Q: A methionine sits among helical residues on one face of the target, a DUF2750 domain-containing protein from Bacteroidota. The binder is a nanobody, and both chains are numbered sequentially, with no antibody scheme.

Target: MTHKVPFEDRLAHFISEVSQHKEIWLLQADSGMFAMLEDDNDQSYLPVWALESEAGDAISGDWLDYAPEKMDLREFNQWMHELDEDGILIGVSPDENGKVLPFKGEVLRKMLEIAVRNE

Starting nanobody: QVQLQESGGGLVQAGGSLRLSCAASGYTFSDRFDGWYRQAPGKEREFVAAIFFGDDTYYADSVKGRFTISRDNAKNTVYLQMNSLKPEDTAVYYCAAFLLRRSPRFYWGQGTQVTVSS

In silico complex, binder last:
């Protein structure tokens, strides 16, 4: 679903869905480890999706042993604080090449908080 | 009604610099982010830079270190300083404002042409 969708539509879609359902989707292995991305500069990203189907569509390659995992927004907001302390960015809606819409956890949390409140 | 107006585009030699401006009007939201996007002929519009909440900035890998986004809230204006320009930077540059709501909405400028000659 994120394949060939313009950047602006991917971000708007993510914010709209997550602010309404108050859940985000990740990929998690049986070991309990969450899927992570790393760029050529050793920057780590936690990939997230708005919908289970979108997370499921991303299962390929190194992630073949992963499954979609739901996290409620309240729990995710708390975790984003810890991710910020560890220097891990949130990678919103990865494309087929692993390119993400990157955000600091505190920025994404604030965006979602504002979106929920302004409805 | 939100209106965004870009200026500062033009023709420049490789290695040169340009500063784009985007003046916003008809907009009273304090909670938004602003960004710059570009579209080269025959290509999809791509993200260039964004600024959130005054200080948090993000850049596409292809422009990191060469471009700087900034915002003057008093003038309701967003800037893109483009240094070390390359022919690959040739595109129409659009500014955008993203209003943070449960039903988020982008507002786009008309675009300004940037042409970098070798």
């Amino acid at each position: 679903m994120t394949h060939k969708v313009p950047f602006e539509d991917r971000l708007a879609h993510f914010i709209s869905e997550v602010s309404q359902h108050k859940e985000i989707w990740l990929l998690q292995a049986d070991s309990g480890m969450f899927a992570m991305l790393e760029d050529d500069n050793d920057q780590s990203y936690l990939p997230v999706w708005a919908l289970e189907s979108e997370a499921g569509d991303a299962i390929s390659g190194d992630w073949l042993d992963y499954a979609p995992e739901k996290m409620d927004l309240r729990e995710f907001n708390q975790w984003m604080h810890e991710l910020d302390e560890d220097g891990i960015l949130i990678g919103v809606s990865p494309d087929e090449n692993g390119k993400v819409l990157p955000f600091k956890g505190e920025v994404l949390r604030k965006m979602l908080e504002i979106a929920v409140r302004n409805e | 009604q939100v209106q965004l107006q870009e200026s500062g585009g033009g023709l420049v030699q490789a290695g040169g610099s340009l500063r784009l401006s985007c003046a916003a009007s008809g907009y009273t939201f304090s909670d938004r982010f602003d960004g710059w996007y570009r579209q080269a002929p025959g290509k999809e519009r791509e993200f260039v830079a964004a600024i959130f909440f005054g200080d948090d900035t993000y850049y596409a890998d292809s422009v990191k270190g060469r471009f700087t986004i900034s915002r003057d809230n008093a003038k309701n204006t967003v800037y893109l300083q483009m240094n070390s320009l390359k022919p690959e930077d040739t595109a129409v540059y659009y500014c955008a404002a993203f209003l943070l709501r449960r039903s988020p909405r982008f507002y786009w400028g008309q675009g300004t042409q940037v042409t970098v000659s070798s």

Where does the binder sit?

A: CDR2 covers that methionine, target M111, and the neighboring strand, while CDR3 reaches the target helix bearing L11 and I15. All structures and binding outcomes here come from computed models, not measurements. Each mutant is built on the running best and compared with it.

Q: In binder CDR2, F52 rests on target F103, V107 and M111. What does F52R do?

A: Predicted affinity falls, and no reliable pose emerges. A charge probably suits this hydrophobic patch poorly.

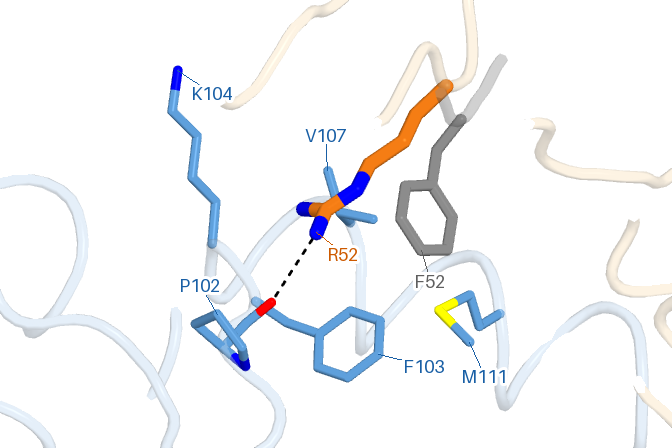
F52R near target F103, V107 and M111, with the old side chain gray, the new one orange and target residues blue. Throughout, dashed lines are the polar contacts of just the one model drawn; some don't hold up in repeat predictions, and the text doesn't count them.

Q: In CDR3, L100 touches target M111 and I114, and its backbone hydrogen-bonds to N118. What about L100V?

A: It is predicted to be harmless. Valine loses the hydrogen bond but keeps the packing and adds target A115, so a smaller hydrophobe seems sufficient.

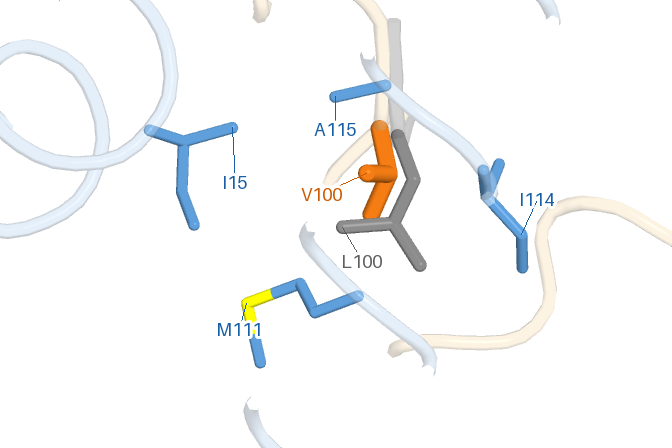
L100V beside target M111, I114 and A115.

Q: Binder D31, in CDR1, touches target I114, F52 covers the F103 patch, and Y58, in CDR2, lies on target P102 and F103. How do D31F, F52L and Y58I fare together?

A: The modelled interface deteriorates, leaving no trustworthy pose. Removing aromatic rings beside target F103 may matter, but no substitution is isolated.

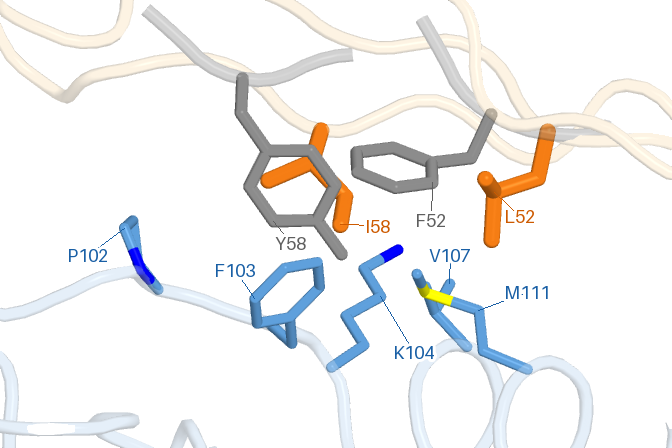
Y58I and F52L near target P102, F103 and V107.

Q: Now Y58I joins R102H and F106N in CDR3. Binder R102 meets target Q20 and E119 and bonds through its backbone to S16, while F106 touches target E8. What happens?

A: The calculation disfavors the combination. Placement becomes uncertain, so contacts cannot explain why.

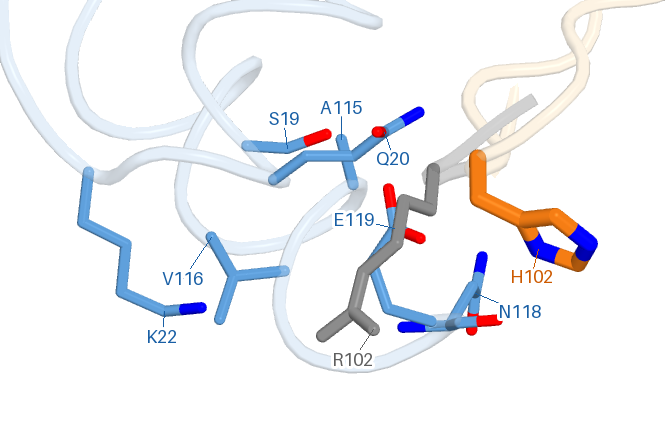
R102H near target S19, Q20 and E119.

Q: Binder P104, in CDR3, lies against target A12, I15 and S16. What about P104I with L100F by target M111 and F106Y by target E8?

A: The set is predicted to be damaging and yields no dependable pose. Larger side chains could crowd the helices, though that is conjecture.

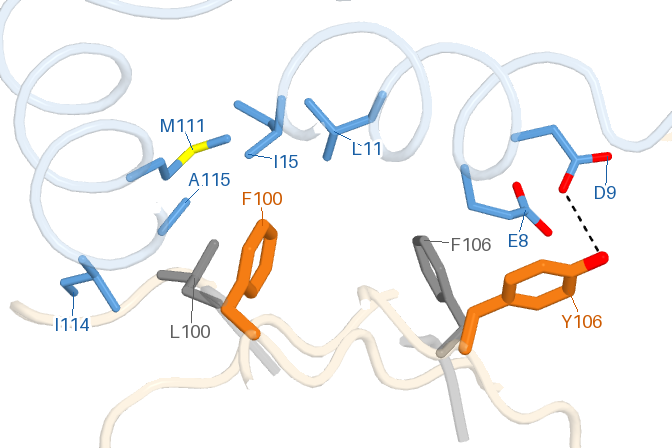
L100F and F106Y near target E8, L11, M111 and I114.

Q: And L100N alone, replacing the leucine on target M111 and I114?

A: Predicted affinity drops, and the binder has no settled position. Since valine is tolerated, the amide's polarity is a likelier problem than lost bulk.

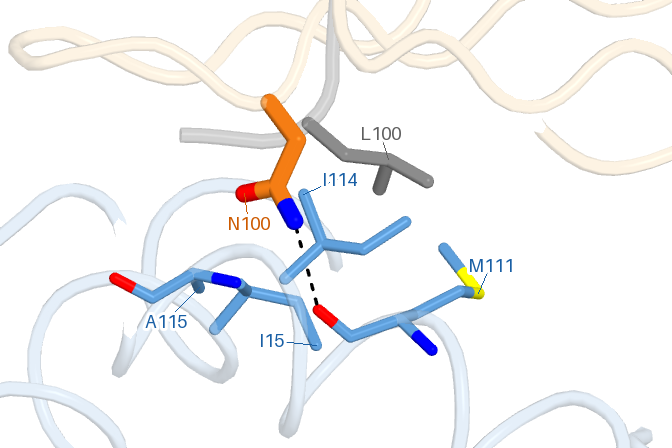
L100N beside target M111, I114 and A115.

Q: What does R102F do to the arginine's contacts with target S16, Q20 and E119?

A: The substitution is predicted to be tolerated. Those contacts vanish, phenylalanine only grazes target N118, and binder P104 leaves target A12. The arginine appears dispensable in this design.

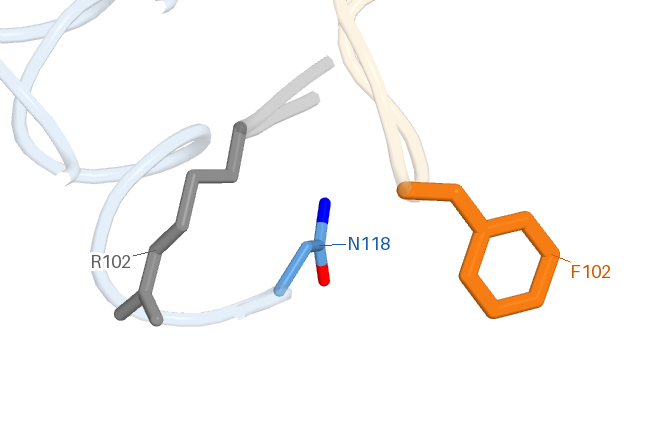
R102F near target N118, with the old binder superimposed on the new pose.

Q: Binder F53, in CDR2, covers target K110, M111 and I114. How does F53L fare with D31Q by target I114 and P104K by target I15?

A: Together they are predicted to be harmful, with no credible pose. Lysine against a hydrophobic helix face is one possible cause, the smaller residue at 53 another.

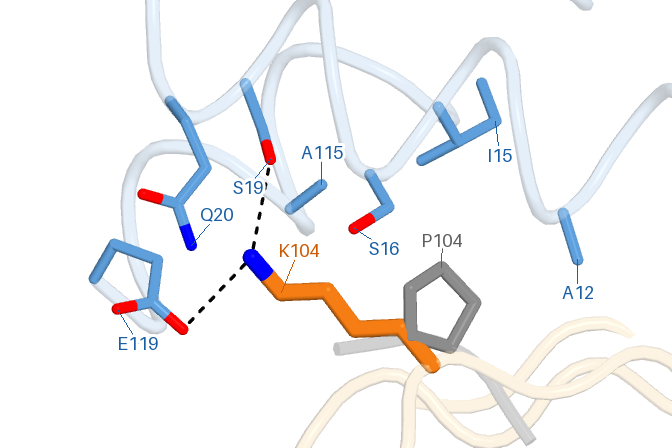
P104K near target A12, I15 and S16.

Q: In CDR3, R101 just brushes target I15, A115 and N118. What about R101Y with D31V and F106S, at the contacts with target I114 and E8?

A: This mutant is disfavored by the calculation. Its placement is too uncertain to reveal a cause.

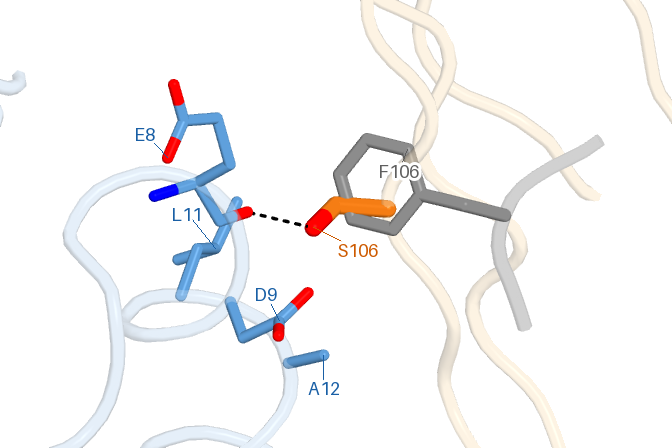
F106S near target E8, L11 and A12.

Q: Binder S103, in CDR3, has no persistent target contact. Does S103K matter?

A: Predicted affinity stays about level. Lysine finds no lasting partner either, which may explain the tolerance, although binder F33 loses target L11 and binder P104 loses target A12.

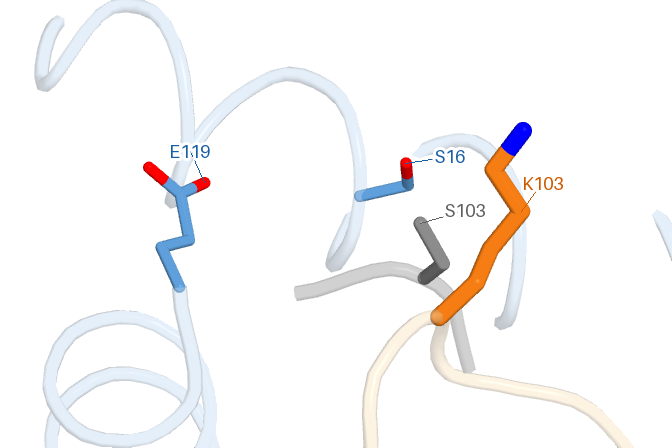
S103K with target S16 and E119.

Q: What about F52Y and Y58A, where the old rings touch target F103, plus R101K at the glancing contact with target N118?

A: The modelled interface deteriorates, and no convincing pose forms. A hydroxyl in the hydrophobic patch might be costly, but the effects cannot be separated.

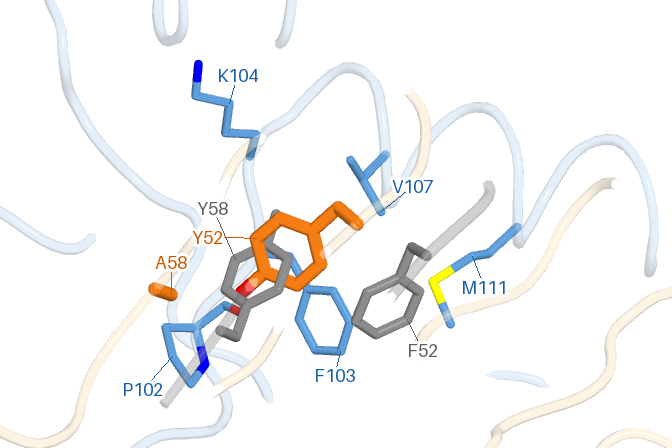
F52Y and Y58A near target P102, F103 and V107.

Q: What does Y58Q do alone, replacing the ring on target P102 and F103?

A: Predicted affinity rises, making this the running best. Glutamine hydrogen-bonds to the backbone of target K104, while binder F52 loses target M111 and binder P104 loses target A12. The backbone beside the strand plausibly offers an amide a better partnership than the ring had.

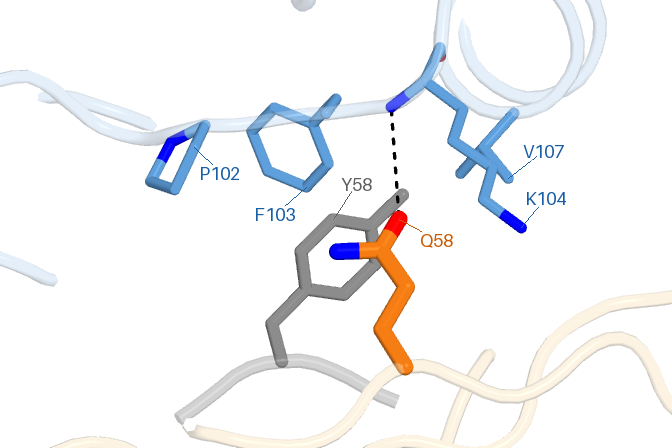
Y58Q beside target P102, F103 and K104.

Q: With Q58 in place, what does F53W do on target K110, M111 and I114?

A: The modelled interface improves greatly, and tryptophan is carried forward. It touches the same residues, and binder D56 regains its salt bridge to target K104. The broader ring probably covers these side chains more fully, including the lysine's nonpolar stem.

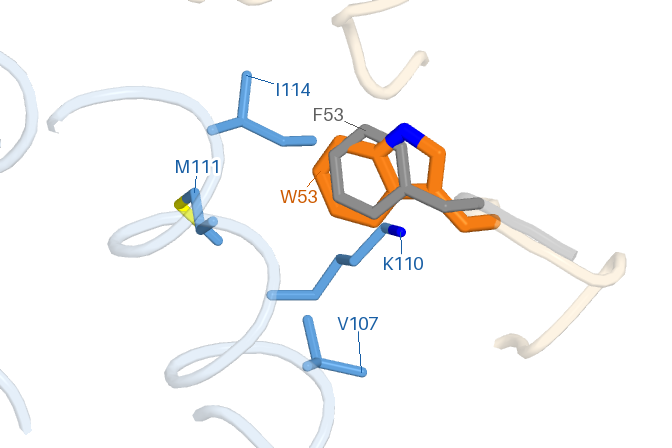
F53W against target K110, M111 and I114.

Q: Binder F33, in CDR1, now touches target L11 and M111, D56 pairs with target K104, and F98, in CDR3, covers target L11, A12 and I15. What about F33I, D56N and F98L?

A: Predicted affinity falls sharply. I33 keeps only target M111, L98 keeps only target L11, and N56 trades the salt bridge for contact with target V107. Binder F106 also loses target F7 and L11, and binder R102 nears the like-charged target K22. Thinner packing and lost charge pairing may both contribute.

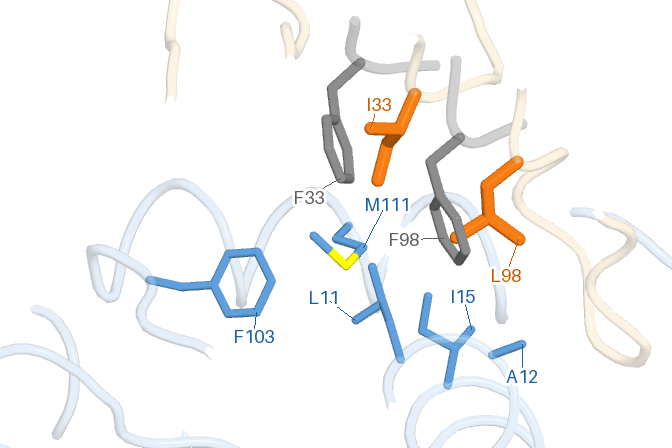
F98L and F33I near target L11, I15 and M111.

Q: Binder P104 currently touches target I15 and S16. What does P104V do?

A: It is predicted to be very damaging, leaving no reliable pose. With these neighbors, the loop may depend on proline's rigidity.

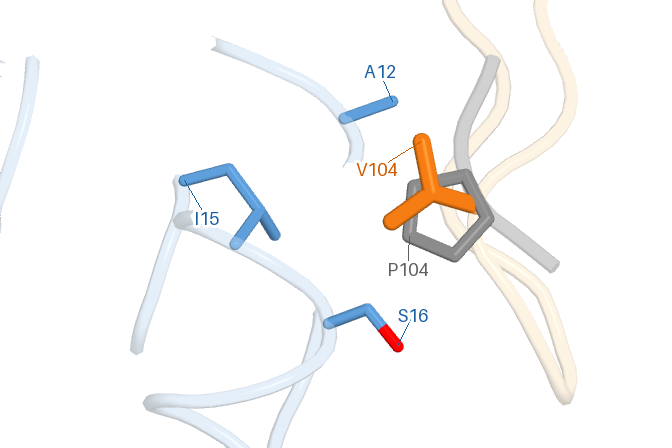
P104V beside target A12, I15 and S16.

Q: Suppose P104V comes with S103P, at the position without steady contact, and F106Y, where phenylalanine now touches target F7, E8 and L11?

A: The combination is predicted to be advantageous, and all three enter the running best. V104 touches target I15, Y106 keeps the ring's partners, and P103 has no steady contact. Binder R101 settles on target N118 and R102 forms a salt bridge with target E119, while D31 leaves target I114. Since valine alone is damaging, its companions apparently compensate. The new proline may restore rigidity, but tyrosine could also contribute.

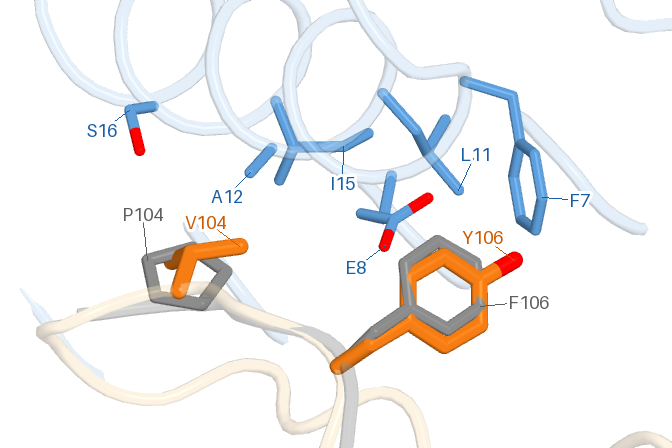
F106Y and P104V along target F7, E8, L11 and I15.

Q: Binder W53 covers target K110, M111 and I114, F98 covers target L11, A12 and I15, and R102 bonds to target S16, S19 and E119. What follows from W53G, F98L and R102D?

A: The calculation strongly disfavors them. G53 has no stable contact, L98 loses target I15, and D102 merely skims target N118. Binder D56 and Q58 also lose their bonds to the target. Removing the large ring is a likely cause, though it is not isolated.

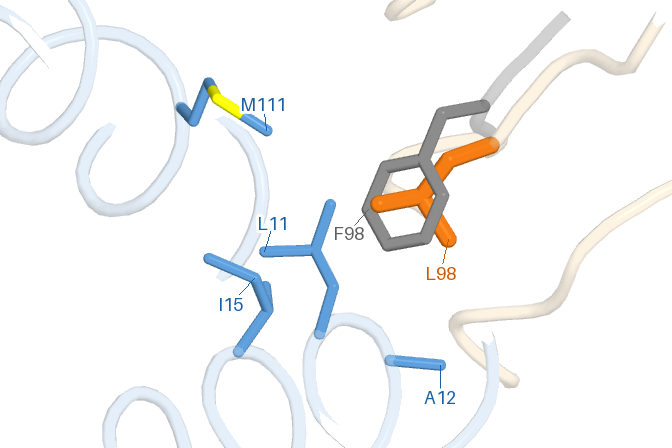
F98L near target L11, A12 and I15.

Q: What about F98L on that same helix, with R101S at the contact with target N118 and Y106F by target F7, E8 and L11?

A: The modelled interface deteriorates severely. L98 retains only target L11, S101 hardly reaches target N118, and binder F106, Y37 and W108 all lack their contact with target F7. Every mutant containing F98L fares much worse, which suggests the ring matters, but it never changes alone.

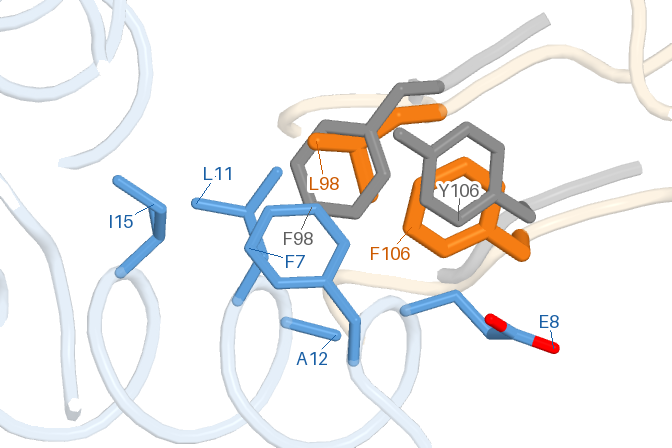
F98L and Y106F near target F7, L11 and I15.

Q: Which design is best overall?

A: The one carrying F53W, Y58Q, S103P, P104V and F106Y. Its predicted affinity is far above the start's, and its modelled interface is confident.

Final nanobody: QVQLQESGGGLVQAGGSLRLSCAASGYTFSDRFDGWYRQAPGKEREFVAAIFWGDDTQYADSVKGRFTISRDNAKNTVYLQMNSLKPEDTAVYYCAAFLLRRPVRYYWGQGTQVTVSS

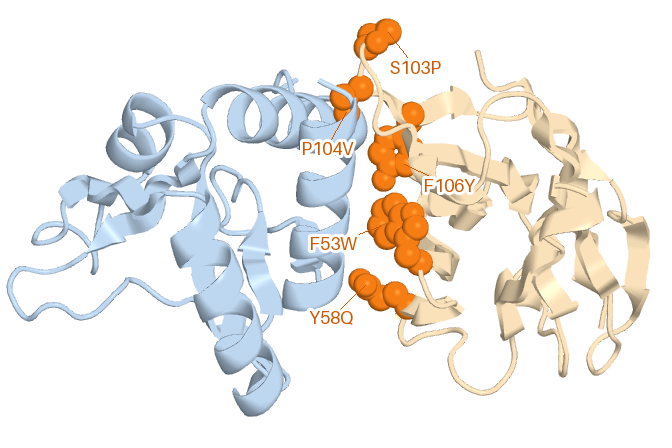
The final complex, with the target pale blue, the binder pale orange and side chains differing from the start as orange spheres.

Q: What does this target want from a binder?

A: The predictions favor a hydrophobic center: tryptophan at binder 53 over target K110, M111 and I114, phenylalanine at 52 on target F103 and V107, and leucine or valine at 100. Binder F33 and F98 cover target L11, while Y106 and framework Y37 and W108 gather around target F7, though these positions lack individual tests.

At the rim, the calculation favors glutamine at binder 58, bonding to target backbone, at P102 in the final model. That model also pairs binder D56, E44 and R102 with target K104, K4 and E119 respectively, although the arginine is replaceable in the starting design. Both favored arrangements of CDR3 have a proline, at 103 or 104.

The predictions argue against arginine at binder 52, asparagine at 100, valine at 104 without its accompanying substitutions and, less certainly, shrinking the rings at 53 and 98.